# A minibinder against bacterial ribosome hibernation promoting factor

Our target was bacterial ribosome hibernation promoting factor: MDIKIQALHFDASEKLREFIQKKVIKLEKYSDDILSADIILKVVKPETSNNKDASIKLNVKNDELYANKTAESFEEAIDLCSEALEKQLIKYKEKVQPK

Our starting design was this 78-residue minibinder: QILTPEDADAMEAFLIAQGVDENVRTGLLFIFYEAGSAEEAEAQVQRLLARLPDDERRHVRRIAREMLRFFRRKERQQ

The predicted pose of the binder on its target:
């Protein structure tokens, strides 16, 4: 799976990039059809709390799956996105591989 | 890249104000932020629209047309 990470208005640390890559690659456990993942990171409302926003697009063979979450940290936002995409991948697999 | 991060922020605010579903909004933002031309963006918008229910598709199509107009304006400024 190819993984592309873009941070808007800031430079994401190497530690954060490694966390995201490790978390996102684990989604392959739920589907063999994942071709690539695109991630956008940004801070929304910069003077507030709970303002770390992450968006993930998964390109699969027959669809595109999306998640967007805001949290206290980018790591948490990515965790929430991963959980949402896991559910979507299970649903996608049922859609393309019915009983 | 045609759009700046500030342009992406403006598009997101517009989409939220229009009441666009979170997943559709995220998809549109990825399309326009990553597109290298208006032709590419339009093609990807059509693919996204084809996956939507008929009632949501009509609403989103009108919104996406406004986003494409904005994108074309930014592209011409290149």
């Amino acid at each position: 799976m190819d993984i592309k990470i873009q941070a808007l208005h800031f430079d994401a640390s190497e530690k954060l990039r490694e966390f995201i890559q490790k978390k996102v690659i684990k989604l392959e456990k739920y589907s063999d059809d994942i071709l690539s993942a695109d991630i956008i990171l940004k801070v929304v409302k910069p003077e507030t709390s709970n303002n770390k926003d992450a968006s993930i697009k998964l390109n699969v063979k027959n669809d595109e799956l999306y998640a967007n979450k805001t949290a206290e940290s980018f790591e948490e936002a990515i965790d929430l996105c991963s959980e949402a995409l896991e559910k979507q991948l299970i649903k996608y697999k049922e859609k393309v591989q019915p009983k | 890249q045609i759009l700046t991060p500030e342009d992406a922020d403006a598009m997101e605010a517009f989409l939220i104000a229009q009441g666009v579903d979170e997943n559709v909004r995220t998809g549109l933002l990825f399309i326009f932020y990553e597109a290298g031309s208006a032709e590419e963006a339009e093609a990807q918008v059509q693919r996204l629209l084809a996956r939507l229910p008929d009632d949501e598709r009509r609403h989103v199509r009108r919104i996406a047309r406004e986003m494409l107009r904005f994108f074309r304006r930014k592209e011409r400024q290149q």

The site lay across the target's strands, taking in hydrophobic Leu8 and Ile40, aromatic Tyr66, charged residues such as Lys42, Lys57 and Glu64, and His9 in a loop. The binder met it with three helices.

Every effect on binding here, like every structure, came from computation rather than measurement. Each variant was made from the best binder so far, the baseline, and compared with it.

## The second helix against the strands

We began with serine in place of Thr26, a second-helix residue that rested on the target's Tyr66 and Asn68. Following this mutation, the binder was predicted to bind less tightly. It could not be placed reliably, so we could only infer that threonine's methyl group had supplied useful packing.

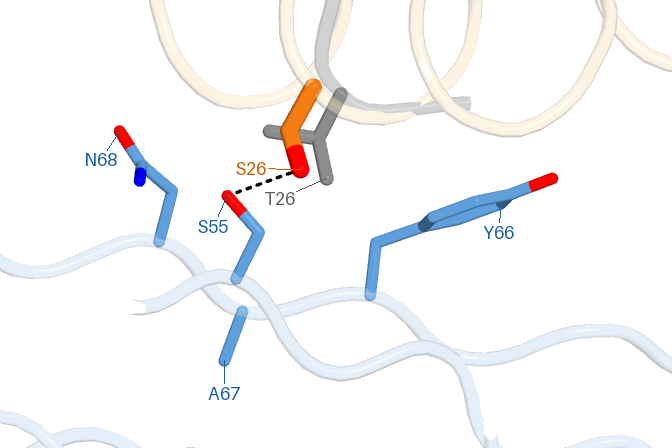
Serine (orange) in place of Thr26 (gray), with the target's Ser55, Tyr66, Ala67 and Asn68 in blue. Only one of the repeated predictions is pictured each time, with dashes for its possible hydrogen bonds; the text counts only contacts that most of the models share.

Next came lysine in place of Glu12 and tryptophan in place of Glu22. Glu12 had formed a salt bridge with the target's Lys42, and Glu22 had leaned on its Asn68. With these mutations, the binder's modelled hold loosened. No trustworthy arrangement emerged. Repulsion between lysines or tryptophan's bulk might have been responsible.

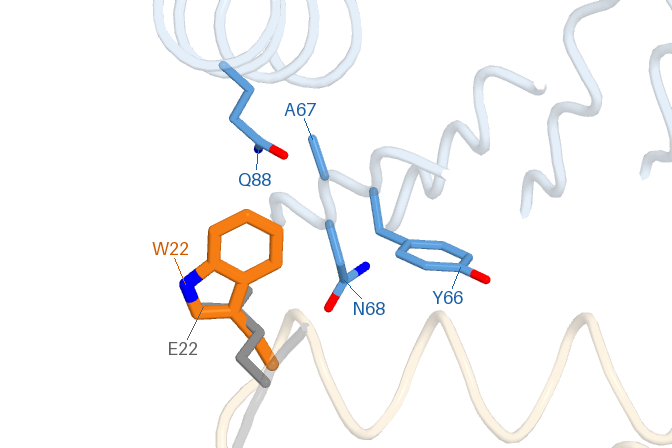
Tryptophan in place of Glu22, with the target's Tyr66, Ala67, Asn68 and Gln88.

Then we had alanine in place of Gly27 and aspartate in place of Glu34. Gly27 had grazed the target's Tyr66, while Glu34 had paired with its Lys57, close to the like charge of its Asp38. This variant's predicted affinity increased, and it became the baseline. Ala27 packed against Tyr66. Asp34, still near Asp38, formed a salt bridge with the target's Lys4 and a hydrogen bond with its Gln6, while the binder's Arg25 gained a hydrogen bond to the target's Asn68. Either mutation could have helped.

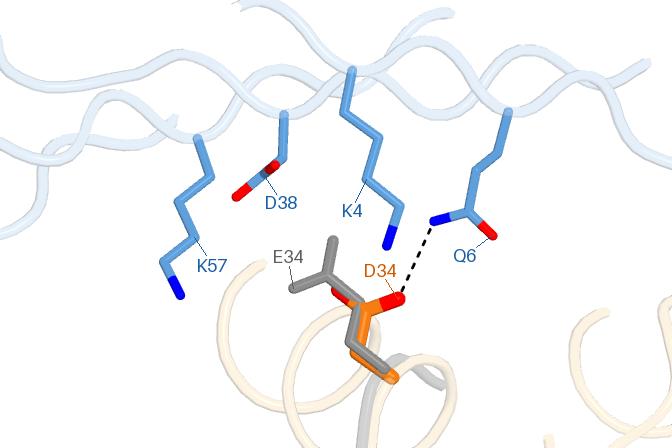
Aspartate in place of Glu34, with the target's Lys4, Gln6, Asp38 and Lys57.

## The target's His9 loop and acidic patch

On the first helix came aspartate in place of Glu6, which had lain against the target's His9. What happened to computed binding was that it went up, and Asp6 joined the baseline. The shorter side chain only brushed His9, so the contacts did not explain the gain.

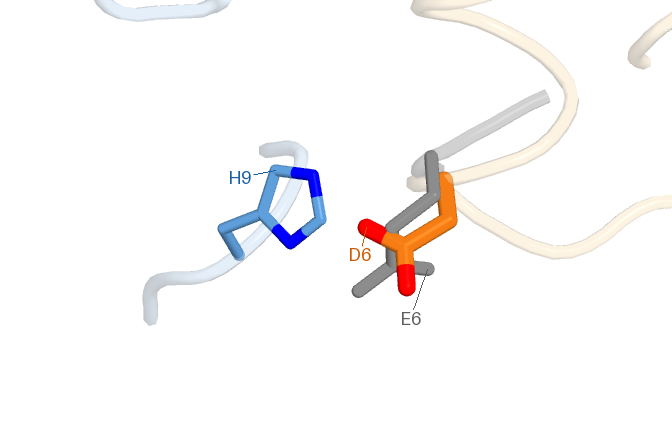
Aspartate in place of Glu6, with the target's His9.

Another variant carried serine in place of Glu22 and asparagine in place of Arg51. Glu22 had rested on the target's Asn68. Arg51, on the third helix, had formed salt bridges with the target's Asp63 and Glu64 and a hydrogen bond to the latter's backbone. Following these mutations, the binder was expected to bind about as tightly as the baseline, which we kept. Ser22 scarcely reached Asn68, and Asn51 had no lasting partner. Perhaps the bridges had been worth little, as is common where water competes for charges.

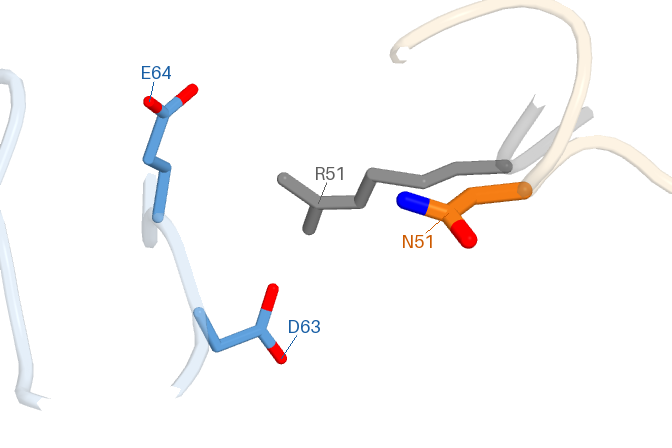
Asparagine in place of Arg51, with the target's Asp63 and Glu64.

## The middle of the site and the third helix

Back on the second helix, we had proline in place of Leu29, which had packed against the target's Ile40. With proline, the predicted hold loosened sharply. There was no dependable model of the complex. Proline lacks the backbone hydrogen that helices use for bonding, so it probably distorted this one.

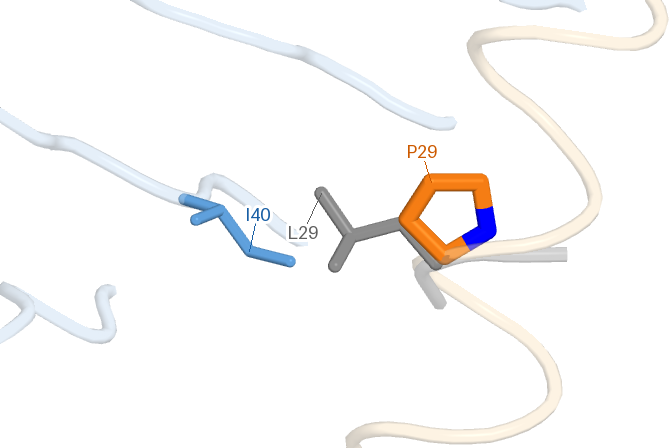
Proline in place of Leu29, with the target's Ile40.

The third helix then received glutamate in place of Gln44, which had just reached the target's Glu64. This variant's computed affinity was roughly maintained, and the baseline stood. Glu44 put a negative charge near Glu64, apparently too peripherally to matter much.

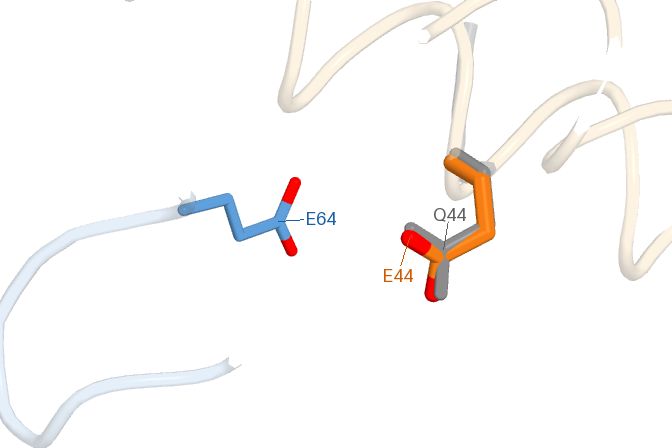
Glutamate in place of Gln44, with the target's Glu64.

Next was tyrosine in place of Phe30, whose ring had reached from the second helix to the target's Asp38, Ile39, Ile40, Ser55, Ile56, Lys57 and Tyr66. Predicted binding went down steeply, and the binder found no convincing position. Tyrosine added only a hydroxyl, which suggested that this snug spot lacked either room or a hydrogen-bonding partner for it.

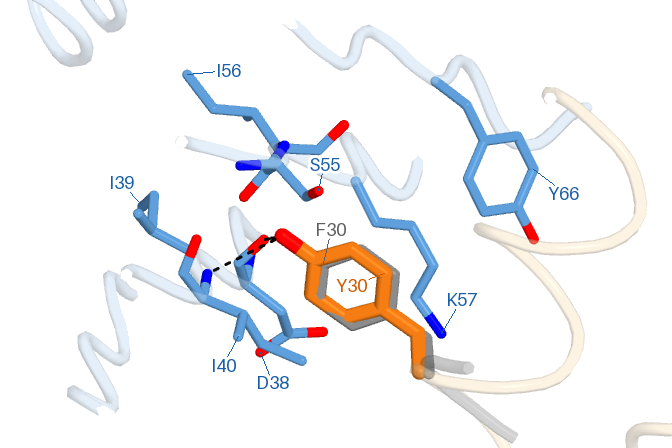
Tyrosine in place of Phe30, with target residues including Asp38, Ile40, Ser55, Lys57 and Tyr66.

Then came glycine in place of Ala27, removing the methyl group that had sat on the target's Tyr66. Following this reversion, the binder was predicted to bind far less tightly. Gly27 hardly met the ring, and the binder's Leu29 lost its packing on the target's Ile40. This isolated alanine's contribution, which probably came from filling a small gap, steadying the helix, or both.

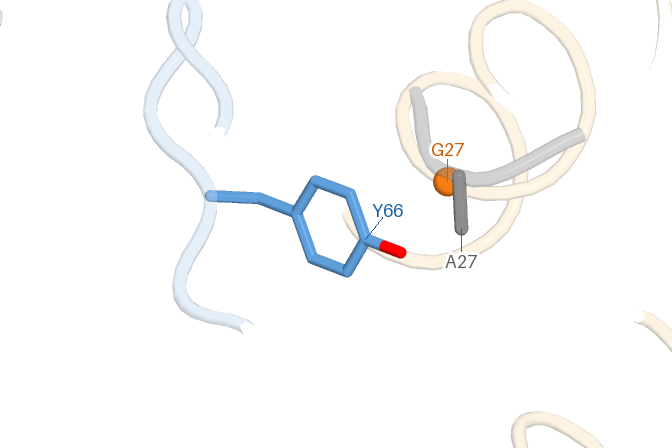
Glycine in place of Ala27, with the target's Tyr66.

## Around the target's His9 and Asn68

We moved on to lysine in place of Asp9 and tyrosine in place of Arg25. Asp9, on the first helix, had hydrogen-bonded to the target's His9, and Arg25, on the second, had only skimmed its Asn68 in this baseline. With these mutations, the modelled hold loosened greatly. The complex was too uncertain to read. Losing aspartate's bond and reversing its charge was a plausible cause, though tyrosine could have contributed.

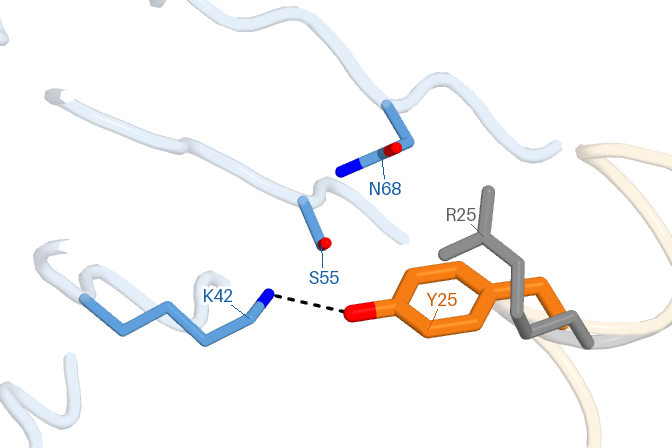
Tyrosine in place of Arg25, with the target's Lys42, Ser55 and Asn68.

The following variant had serine in place of Gln1 and glutamine in place of Asp9. Gln1, at the binder's tip, had brushed the target's Gln6, and Asp9 had bonded to its His9. This variant's predicted affinity decreased markedly. Ser1 made no consistent contact, while Gln9 lost the hydrogen bond and merely grazed the target's Leu8, His9, Lys42 and Val43. That again pointed toward a short, acidic side chain at binder position 9, although Asp9 was never mutated alone.

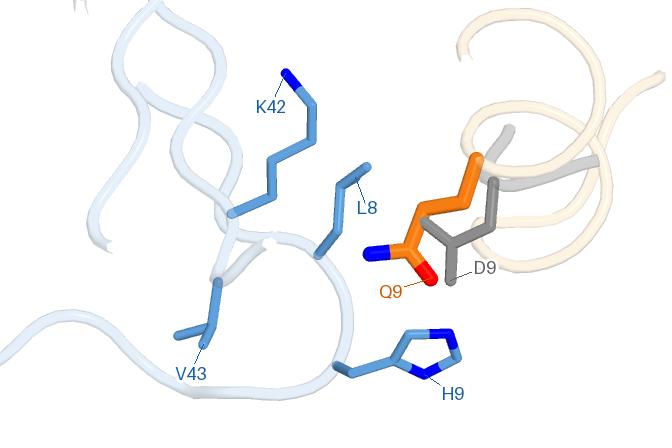
Glutamine in place of Asp9, with the target's Leu8, His9, Lys42 and Val43.

After that came aspartate in place of Glu22 and glutamate in place of Ala27, residues that had rested on the target's Asn68 and Tyr66, respectively. What happened to computed binding was that it went down. Asp22 had no stable contact, and Glu27 lay on Tyr66 but near the target's negative Glu64. The binder's Glu12 and Thr26 gained packing on the target's Lys42 and Asn68, respectively, whereas Phe30 slipped off the target's Ile39 and Arg51 lost its bridge to Glu64. Glu27's size or charge may have been to blame, but Asp22 could not be excluded.

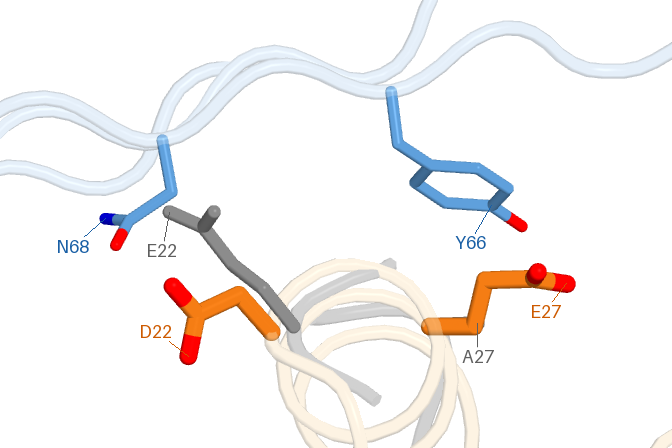
Glutamate in place of Ala27 and aspartate in place of Glu22, with the target's Tyr66 and Asn68.

## The target's Leu8, Ile40 and Tyr66

On the first helix we then had tyrosine in place of Ala8, which had lightly touched the target's Leu8. Following this mutation, the binder was predicted to bind far more tightly, giving us a new baseline. Tyr8 spread over the target's Leu8, Ile40 and Lys42, and the binder's Asp9 gained a salt bridge to that lysine. The ring probably covered hydrophobic surface beyond alanine's reach, outweighing the packing that the binder's Leu29 and Phe30 lost on the target's Ile40 and Ile39, respectively.

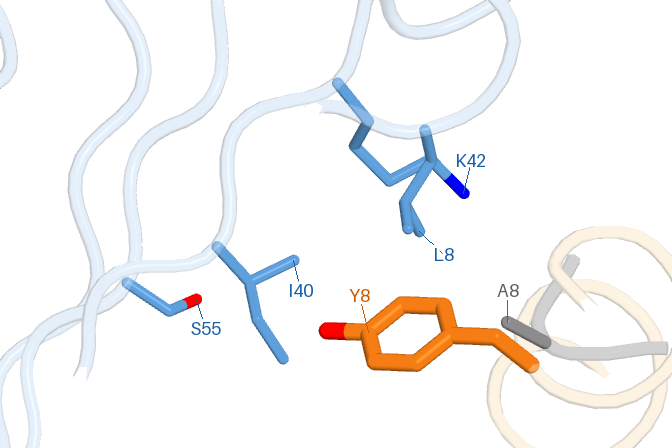
Tyrosine in place of Ala8, with the target's Leu8, Ile40, Lys42 and Ser55.

Next were tyrosine in place of Pro5 and leucine in place of Ala27. Pro5 had nestled against the target's Leu8 and His9, and Ala27 against its Tyr66. With these mutations, the computed hold loosened severely, and no reliable placement was found. Either larger side chain might have crowded a close contact.

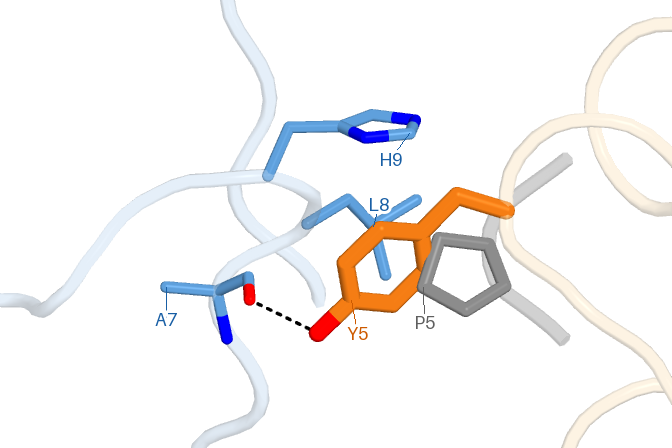
Tyrosine in place of Pro5, with the target's Ala7, Leu8 and His9.

We also had phenylalanine in place of Ala27, changing only the residue that lay on the target's Tyr66. This variant's predicted affinity decreased greatly. Phe27 still packed on Tyr66, but the binder's Arg51 lost its salt bridge to the target's Glu64. Since that bridge had seemed dispensable earlier, the likelier explanation was a ring too bulky for the helix to seat well.

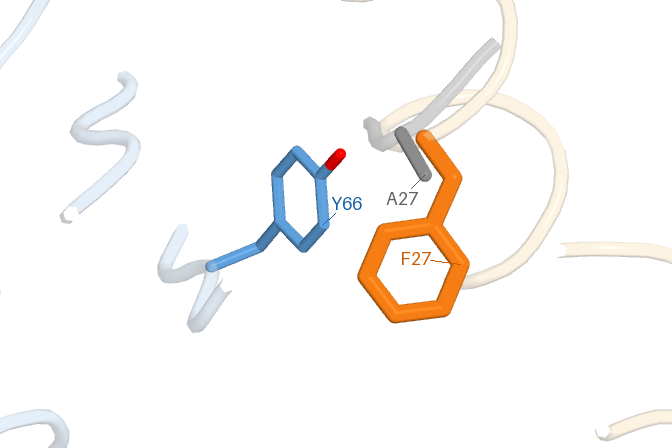
Phenylalanine in place of Ala27, with the target's Tyr66.

Farther along the second helix came glutamine in place of Tyr33, which had lain across the target's Gln6 and Leu8. Modelled binding more or less stayed put, and so did the baseline. Gln33 hydrogen-bonded to the target's Gln6 and packed on its Ile40. The binder's Gln1 also bonded to Gln6, and Phe30 regained the target's Ile39. These contacts seemed to compensate for the missing ring.

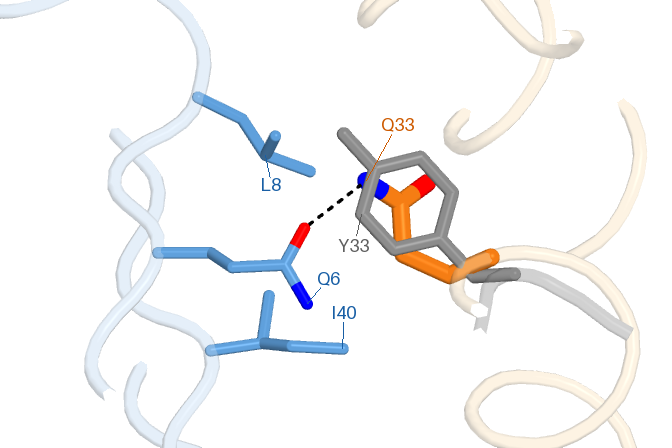
Glutamine in place of Tyr33, with the target's Gln6, Leu8 and Ile40.

## The whole interface

The best design overall was this: QILTPDDYDAMEAFLIAQGVDENVRTALLFIFYDAGSAEEAEAQVQRLLARLPDDERRHVRRIAREMLRFFRRKERQQ

It carried aspartate in place of Glu6, tyrosine in place of Ala8, alanine in place of Gly27 and aspartate in place of Glu34. Its interface was modelled with confidence, and its predicted binding was far stronger than at the start.

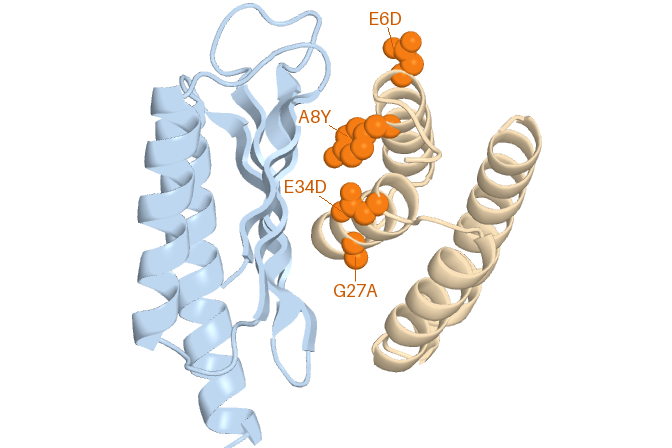
The final complex, with the target pale blue, the binder pale orange and the mutated side chains as orange spheres.

So what did this target want? The predictions favored nonpolar contacts of well-matched size: phenylalanine at binder position 30 in the middle of the strands, tyrosine at 8 over the target's Leu8, Ile40 and Lys42, and threonine at 26 and a small alanine at 27 against its Tyr66.

Around those, they favored aspartate at binder position 6, for unclear reasons. Less certainly, since the evidence came from paired mutations, they favored aspartate at 9 facing the target's His9 and Lys42, aspartate at 34 facing its Lys4 and Gln6, and keeping the binder's Pro5 and Glu12. Binder positions 33, 44 and 51 tolerated the polar replacements tried. What the predictions argued against was proline within the second helix, a hydroxyl on the ring at 30, and either glycine or a bulky side chain at 27.